# Fitting a nanobody to a RelE/StbE family toxin

This site posed a problem of mixed chemistry. Its helices and strands placed oily side chains, which favor burial, beside charged groups and backbone that need either water or a polar partner. The target was a type II toxin-antitoxin mRNA interferase toxin of the RelE/StbE family, from the Patescibacteria group, and the binder was a 123-residue nanobody.

Target sequence: MIVTTTRKFDKKFRKQSIQIKTAFKNRVEIFLKNSDDPILKIHRLSGKLRDLWSFNVTGDVRVVFDRSRREIAIFVDIGTHSELYS

Starting nanobody: DVQLVESGGGLVQPGGSLRLSCAASGFTFSDDVLGWFRQAPGKEREFIGAISLEIDLIFYAISEKGRFTISRDNSKNTLYLQMNSLRPEDTAVYYCAKSEGFLGQDPSAYSYWGQGTLVTVSS

Structure prediction before any mutation:
């Protein structure tokens, strides 16, 4: 699995607290080992975000990513449920 | 004045090990992403791995899983690449690179590059 990020993701990630960045590290390490691990709560999104996926960083914070290409995940957004889906 | 200087390259036999160093200066060695890349003759630069210095998160290219290890020494502002079980196809110029906040594996995400250190794996 190759991970890359968009400029949007990077801008929003930089603004996250150290607690969120540390939680992200833990979940990305799991994601890289097994991107289908149940703890990630990976699911496909609907509506305007259809064809994108999310995994949980915390109970409220998610990463939105594109997995349309084999073996590549493109992280496109990060934020709370309300920030991402409102 | 960001500078990255790779060292530790040389000739090594197949199956051998080598540790590369990247001495960094001109920035705070705690907030950025540093990466290792290599370029074999006639090929594009290939991602090996990177570290986010702020959170100590390390990414490796899938092809390098288990043979290469990235580490750092903050007191020396130095990034390391430990390479084990070397093969002739590992022959390349190895580069250290710096990005300001990108976690990407694409060379275009990196703004600063060292001059490179040549590793030759041959009997």
């Amino acid at each position: 699995m190759i991970v890359t990020t968009t400029r949007k993701f990077d801008k929003k990630f930089r603004k996250q607290s150290i607690q969120i960045k540390t939680a992200f590290k833990n979940r990305v390490e799991i994601f890289l080992k097994n991107s289908d691990d149940p703890i990630l709560k990976i699911h496909r999104l609907s509506g305007k975000l259809r064809d994108l996926w999310s995994f949980n960083v915390t109970g409220d914070v998610r990463v939105v990513f594109d997995r349309s290409r084999r073996e590549i995940a493109i992280f496109v957004d990060i934020g709370t449920h309300s920030e991402l889906y409102s | 004045d960001v500078q990255l200087v790779e060292s530790g390259g040389g000739l090594v036999q197949p199956g051998g090990s080598l540790r590369l160093s990247c001495a960094a200066s001109g920035f705070t060695f705690s907030d950025d992403v540093l990466g290792w890349f290599r370029q074999a003759p006639g090929k594009e630069r290939e991602f090996i791995g990177a570290i986010s210095l702020e959170i100590d998160l390390i990414f490796y290219a899938i092809s390098e899983k288990g043979r290469f290890t990235i580490s750092r020494d903050n007191s020396k502002n130095t990034l390391y690449l430990q390479m084990n079980s070397l093969r002739p196809e590992d022959t390349a110029v190895y580069y250290c690179a710096k990005s300001e906040g990108f976690l990407g594996q694409d060379p275009s995400a990196y703004s600063y590059w060292g001059q490179g250190t040549l590793v030759t794996v041959s009997s």

All structures were computed models, and the effects on binding were predicted from them rather than measured. Numbering ran sequentially along each chain, without an antibody scheme. Each design was made from and compared with the best so far, called the reference. The first reference, the starting nanobody, could not be placed reliably on the toxin.

## 1. Leu57Tyr

Leu57Tyr, in the nanobody's CDR2, lowered predicted affinity. An aliphatic side chain became a larger aromatic one, but neither version had a dependable binding pose, so contacts could not explain the loss.

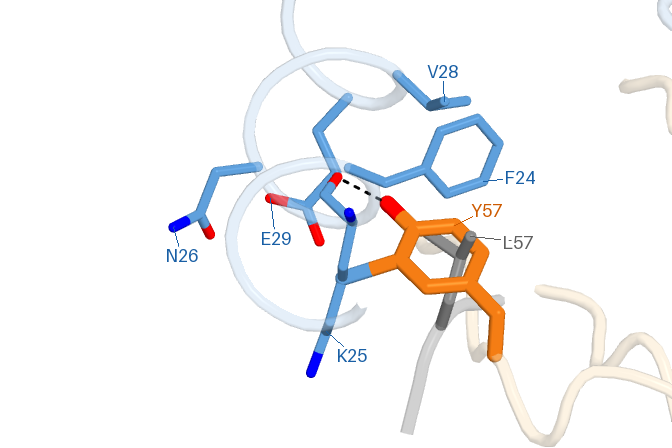
Leu57Tyr, with the old side chain gray, the new one orange, and target residues including Lys25, Val28 and Glu29 blue. Only one of the repeated predictions is pictured each time, with dashes for its possible hydrogen bonds; the text follows the consensus of the predictions, so the two can differ.

## 2. Ile55Gln

The CDR2 mutation Ile55Gln ranked lower than the reference. It traded a branched hydrocarbon for a flexible amide, and the nanobody's placement remained uncertain.

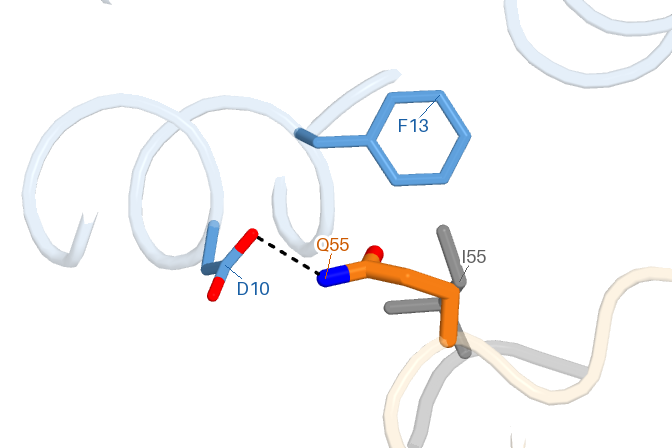
Ile55Gln with target Asp10 and Phe13, the old binder superposed on the new pose.

## 3. Leu57Asn and Leu103Val

Together, Leu57Asn in CDR2 and Leu103Val in CDR3 were predicted to destabilize the complex. One leucine became polar and the other shorter. Their effects could not be separated, and no credible interface emerged.

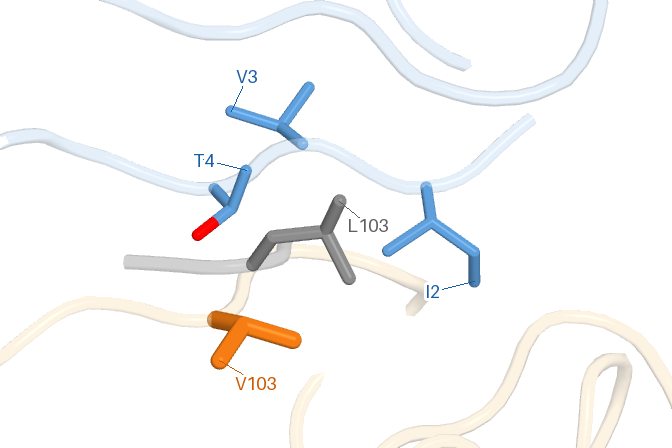
Leu103Val with target Ile2, Val3 and Thr4, the old binder superposed on the new pose.

## 4. Leu57Ala

Predicted affinity was lower with Leu57Ala, which removed most of this CDR2 side chain. Both enlarging and trimming it had now cost something, suggesting that leucine suited the position, although the pose was too uncertain to show why.

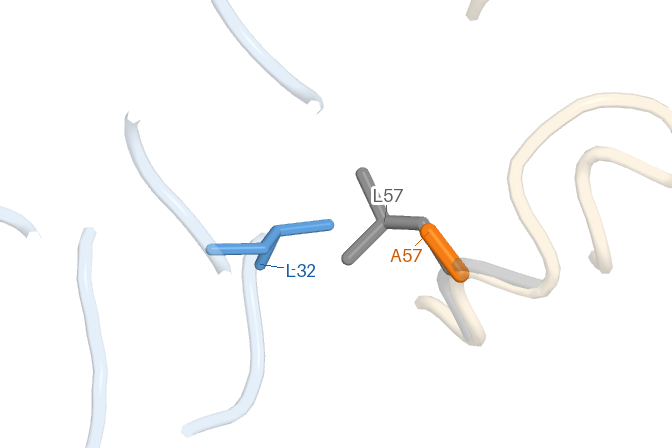
Leu57Ala with target Leu32, the old binder overlaid on the new pose.

## 5. Asp56Tyr and Gly104His

The design pairing Asp56Tyr with Gly104His ranked lower. CDR2 lost a negative charge and CDR3 lost a flexible glycine, each gaining a ring. Without a settled pose, the cause stayed open.

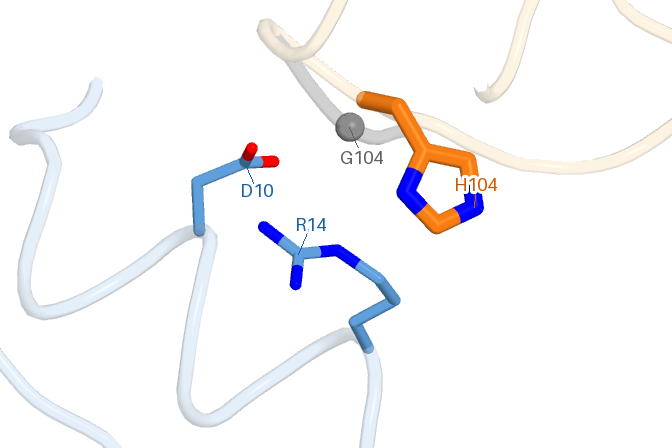
Gly104His with target Asp10 and Arg14, the old binder overlaid on the new pose.

## 6. Leu103Pro

Leu103Pro left predicted affinity about the same and was not kept. The proline, which restricts the backbone and lacks an amide hydrogen, only grazed target Asp10 from its place in CDR3.

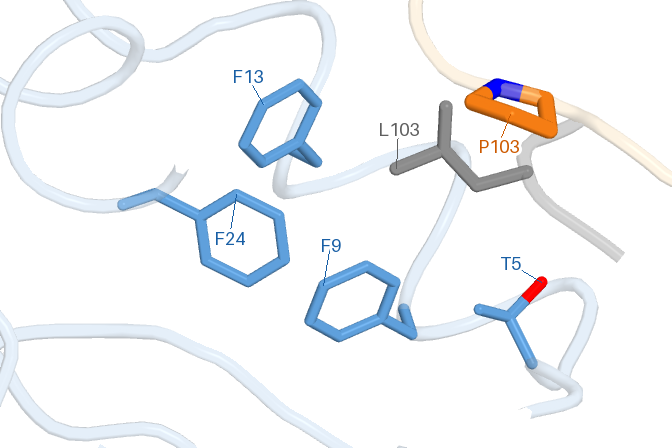
Leu103Pro with target Thr5, Phe9, Phe13 and Phe24.

## 7. Leu57Ser and Gly101Ala

Combining Leu57Ser with Gly101Ala was predicted to destabilize the complex. The placement was again unresolved. Every design replacing binder Leu57 had ranked lower, though here the methyl group added to CDR3 could also have been responsible.

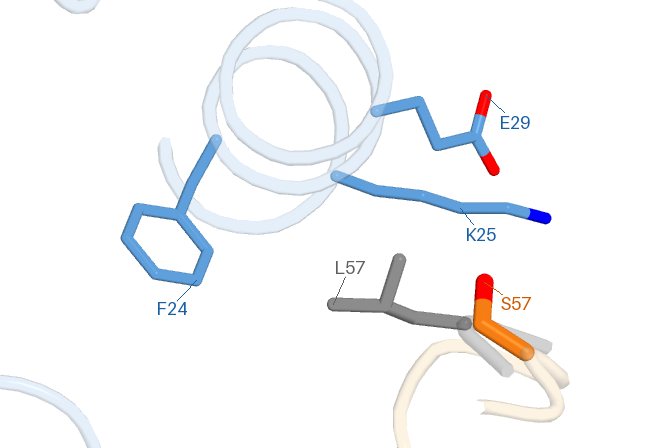
Leu57Ser with target Phe24, Lys25 and Glu29.

## 8. Phe59His

Phe59His ranked about level with the reference. A smaller, more polar ring in CDR2 did not settle the pose, and the starting sequence remained the reference.

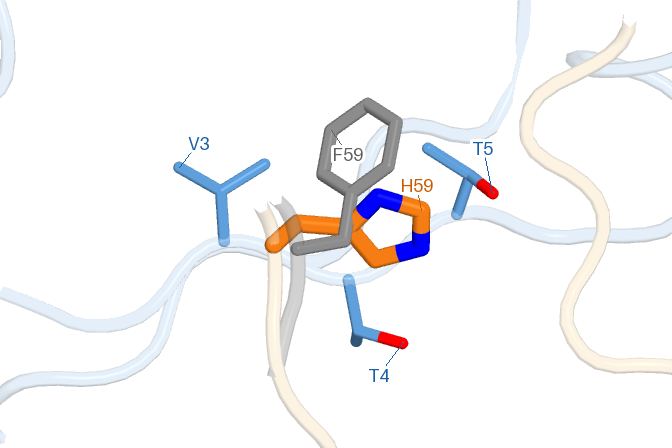
Phe59His with target Val3, Thr4 and Thr5, the old binder superposed on the new pose.

## 9. Phe102Ile

With Phe102Ile in CDR3, predicted affinity was far higher, and this design became the reference. Where the phenylalanine had no reliable placement, the isoleucine nestled against target Phe9, Asp10, Phe13 and Arg14, with a backbone hydrogen bond to Asp10.

Both side chains are hydrophobic, so shape was the likelier explanation. A compact, branched group presumably fitted against this helix more readily than a broad, flat ring.

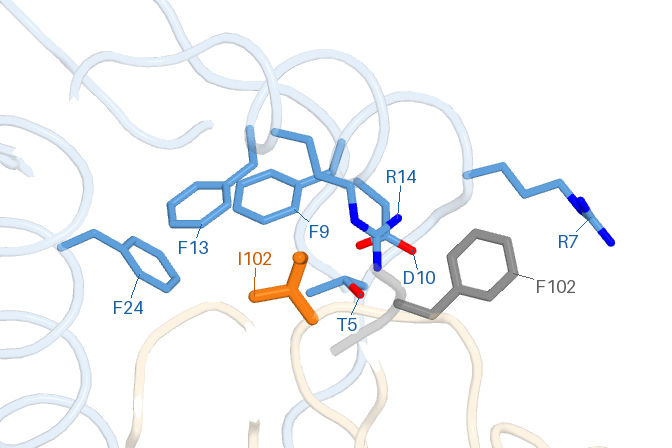
Phe102Ile with target residues including Phe9, Asp10, Phe13 and Arg14.

## 10. Ser52Gln and Gln105Tyr

Ser52Gln and Gln105Tyr together were predicted to stabilize the complex, and both were carried forward. Position 52 in CDR2 made no persistent target contact before or after. In CDR3, Gln105 had rested on target Ile2, whereas the tyrosine also covered Thr4 and Ile72, plausibly because its ring offered these strand residues more surface.

Elsewhere, binder Glu54 gave up target Phe13 and a salt bridge with Arg14 to lie against Lys21. Binder Ile55 also reached Lys21 and gained a backbone hydrogen bond to target Lys25, while binder Asp31 lost one to Arg14. Neither mutation could be credited alone.

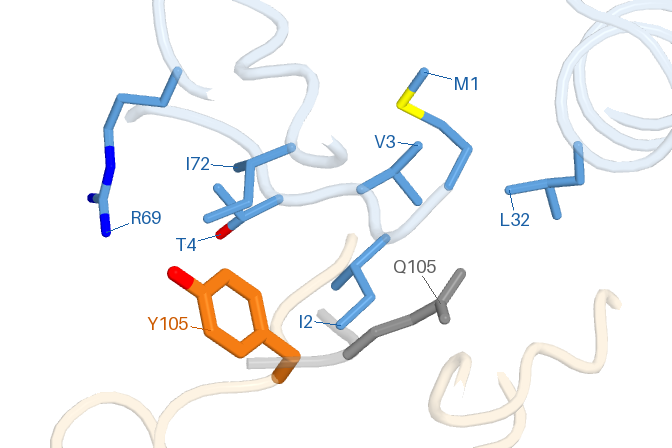
Gln105Tyr with target residues including Ile2, Thr4 and Ile72.

## 11. Gly101Arg

Gly101Arg ranked higher and joined the reference. The CDR3 glycine had merely brushed target Asp10 and Arg14, but arginine formed a salt bridge with Asp10. That charge pairing apparently outweighed the loss of backbone hydrogen bonds between binder Leu103 and target Thr5. Binder Tyr105 meanwhile exchanged its contact with target Thr4 for one with Val3.

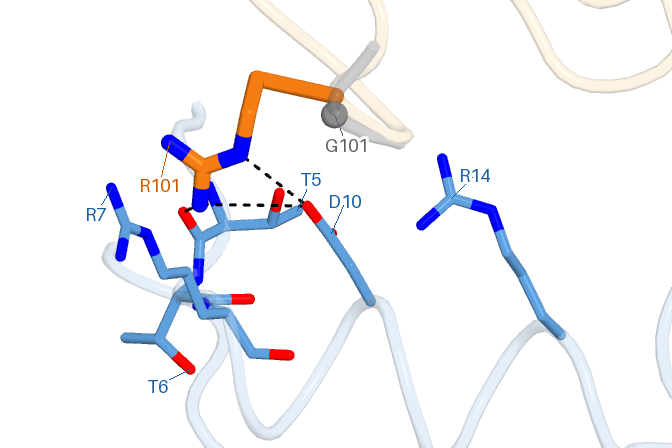
Gly101Arg with target residues including Thr6, Asp10 and Arg14.

## 12. Gly104Thr

Predicted affinity was higher with Gly104Thr, which was retained. The glycine had made no lasting target contact, and the threonine only skimmed target Val3 and Thr4. Next door in CDR3, however, Leu103 recovered its backbone hydrogen bonds with target Thr5. Threonine allows fewer backbone conformations than glycine, so it may have helped hold the loop in register with the target strand.

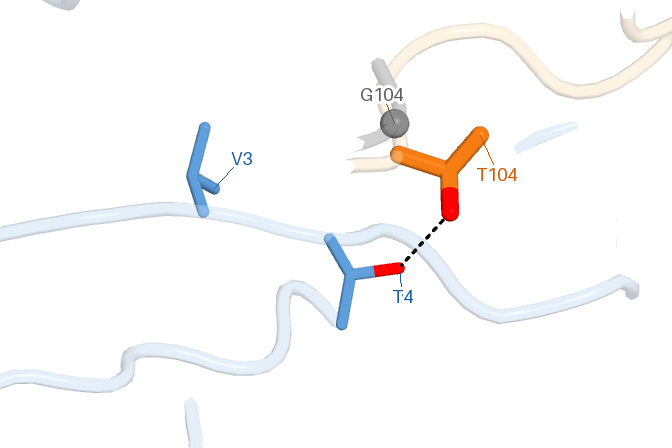
Gly104Thr with target Val3 and Thr4.

## 13. Glu100Tyr and Leu103Ser

The CDR3 pair Glu100Tyr and Leu103Ser was predicted to destabilize the complex severely. Position 100 kept its backbone hydrogen bond to target Arg14. Ser103 preserved the bonds to target Thr4 and Thr5, still touched Val3, and even added a hydrogen bond to its backbone.

What disappeared was the leucine's packing against target Thr5, Phe24 and Phe75, along with binder Ile55's contact with target Phe13. An extra hydrogen bond probably could not repay that lost burial, although Tyr100 may have contributed to the drop.

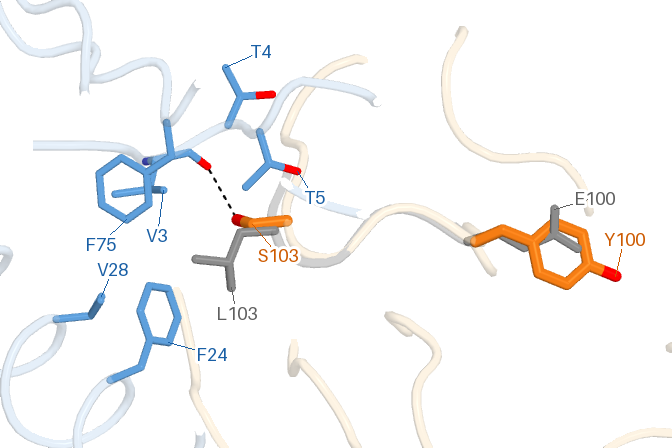
Leu103Ser and Glu100Tyr with target residues including Val3, Thr5, Phe24 and Phe75.

## 14. Phe59Val

Phe59Val made little difference to predicted affinity, so the reference stood. Both side chains made only glancing contact with target Leu32, suggesting that this CDR2 ring contributed little.

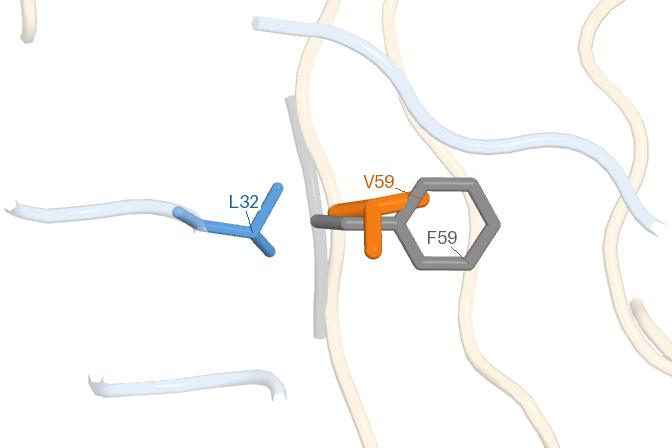
Phe59Val with target Leu32.

## 15. Asp31Glu

Asp31Glu, in CDR1, ranked roughly even with the reference and was not adopted. The aspartate had leaned on target Arg14 and formed a salt bridge with it, while the longer glutamate held no consistent contact. That bridge seemed dispensable, perhaps because water competed well for both charges.

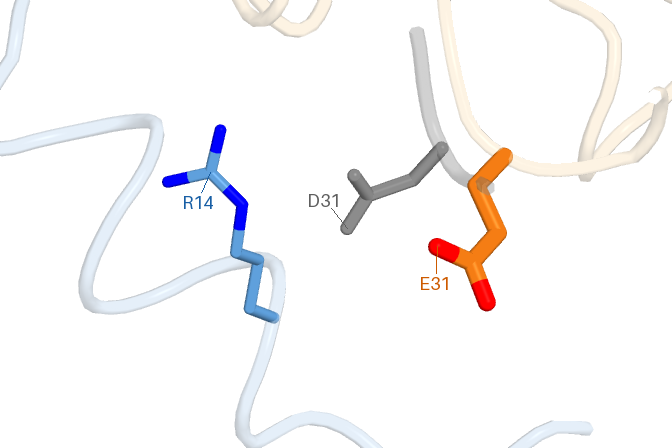
Asp31Glu with target Arg14.

## 16. Asp31Arg and Leu103Asp

With Asp31Arg and Leu103Asp, predicted affinity was far lower. Binder position 31 lost its salt bridge to target Arg14. Asp103 hydrogen-bonded to target Thr4 and Thr5, but forfeited the leucine's packing and its backbone-to-backbone bond with Thr5.

In CDR2, Ile55 lost target Phe13 and Phe24, and Leu57 lost target Glu29. New contacts from binder Phe59 to target Val3 and binder Ile102 to target Thr5 did not compensate. Since losing the salt bridge had been tolerated in design 15, a carboxylate facing a hydrophobic patch was the likelier cause, though neither mutation was tested alone.

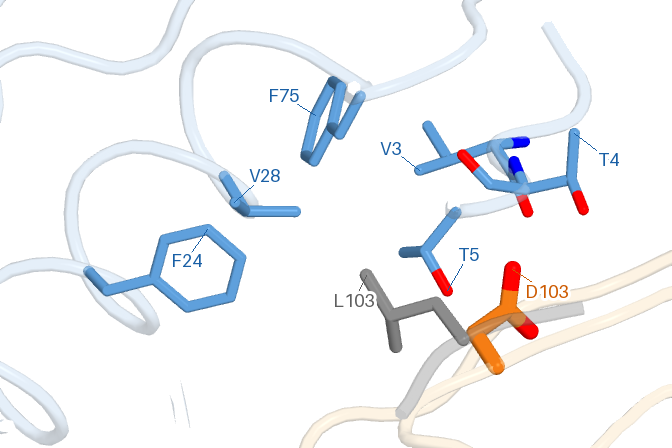
Leu103Asp with target residues including Thr4, Thr5, Phe24 and Phe75.

## The final design and the target's preferences

Design 12 was the best overall and ranked far higher than the start. It carried Ser52Gln, Gly101Arg, Phe102Ile, Gly104Thr and Gln105Tyr, and its interface was modelled with confidence.

Final nanobody: DVQLVESGGGLVQPGGSLRLSCAASGFTFSDDVLGWFRQAPGKEREFIGAIQLEIDLIFYAISEKGRFTISRDNSKNTLYLQMNSLRPEDTAVYYCAKSERILTYDPSAYSYWGQGTLVTVSS

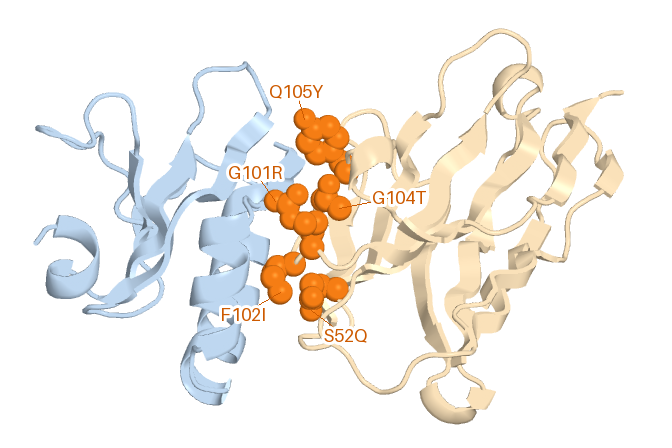
The final complex, with the target pale blue, the binder pale orange, and side chains that differ from the start as orange spheres.

The predictions favored a CDR3 that bridged the toxin's helices and strands. The largest gain came from a branched aliphatic residue at binder position 102, against target Phe9 and Phe13. The preferred loop also had a positive charge at 101 for target Asp10, and leucine at 103 to cover target Phe24 and Phe75 while pairing its backbone with Thr5. Threonine was favored over glycine at 104. Tyrosine at 105 spread across target Ile2, Val3, Thr4 and Ile72, though its benefit was never separated from that of Gln52.

CDR2 supplied a second hydrophobic patch, with Ile55 against target Phe13 and Phe24 and Leu57 against target Lys25, Val28 and Glu29, flanked by a salt bridge from binder Glu54 to target Lys21. Binder positions 31 and 59 tolerated the single mutations tried.

The predictions argued against replacing Ile55 or Leu57, although that evidence came from uncertain poses. Once the interface had formed, they strongly disfavored both double mutants with a small polar or acidic residue at 103, even though each made a new hydrogen bond.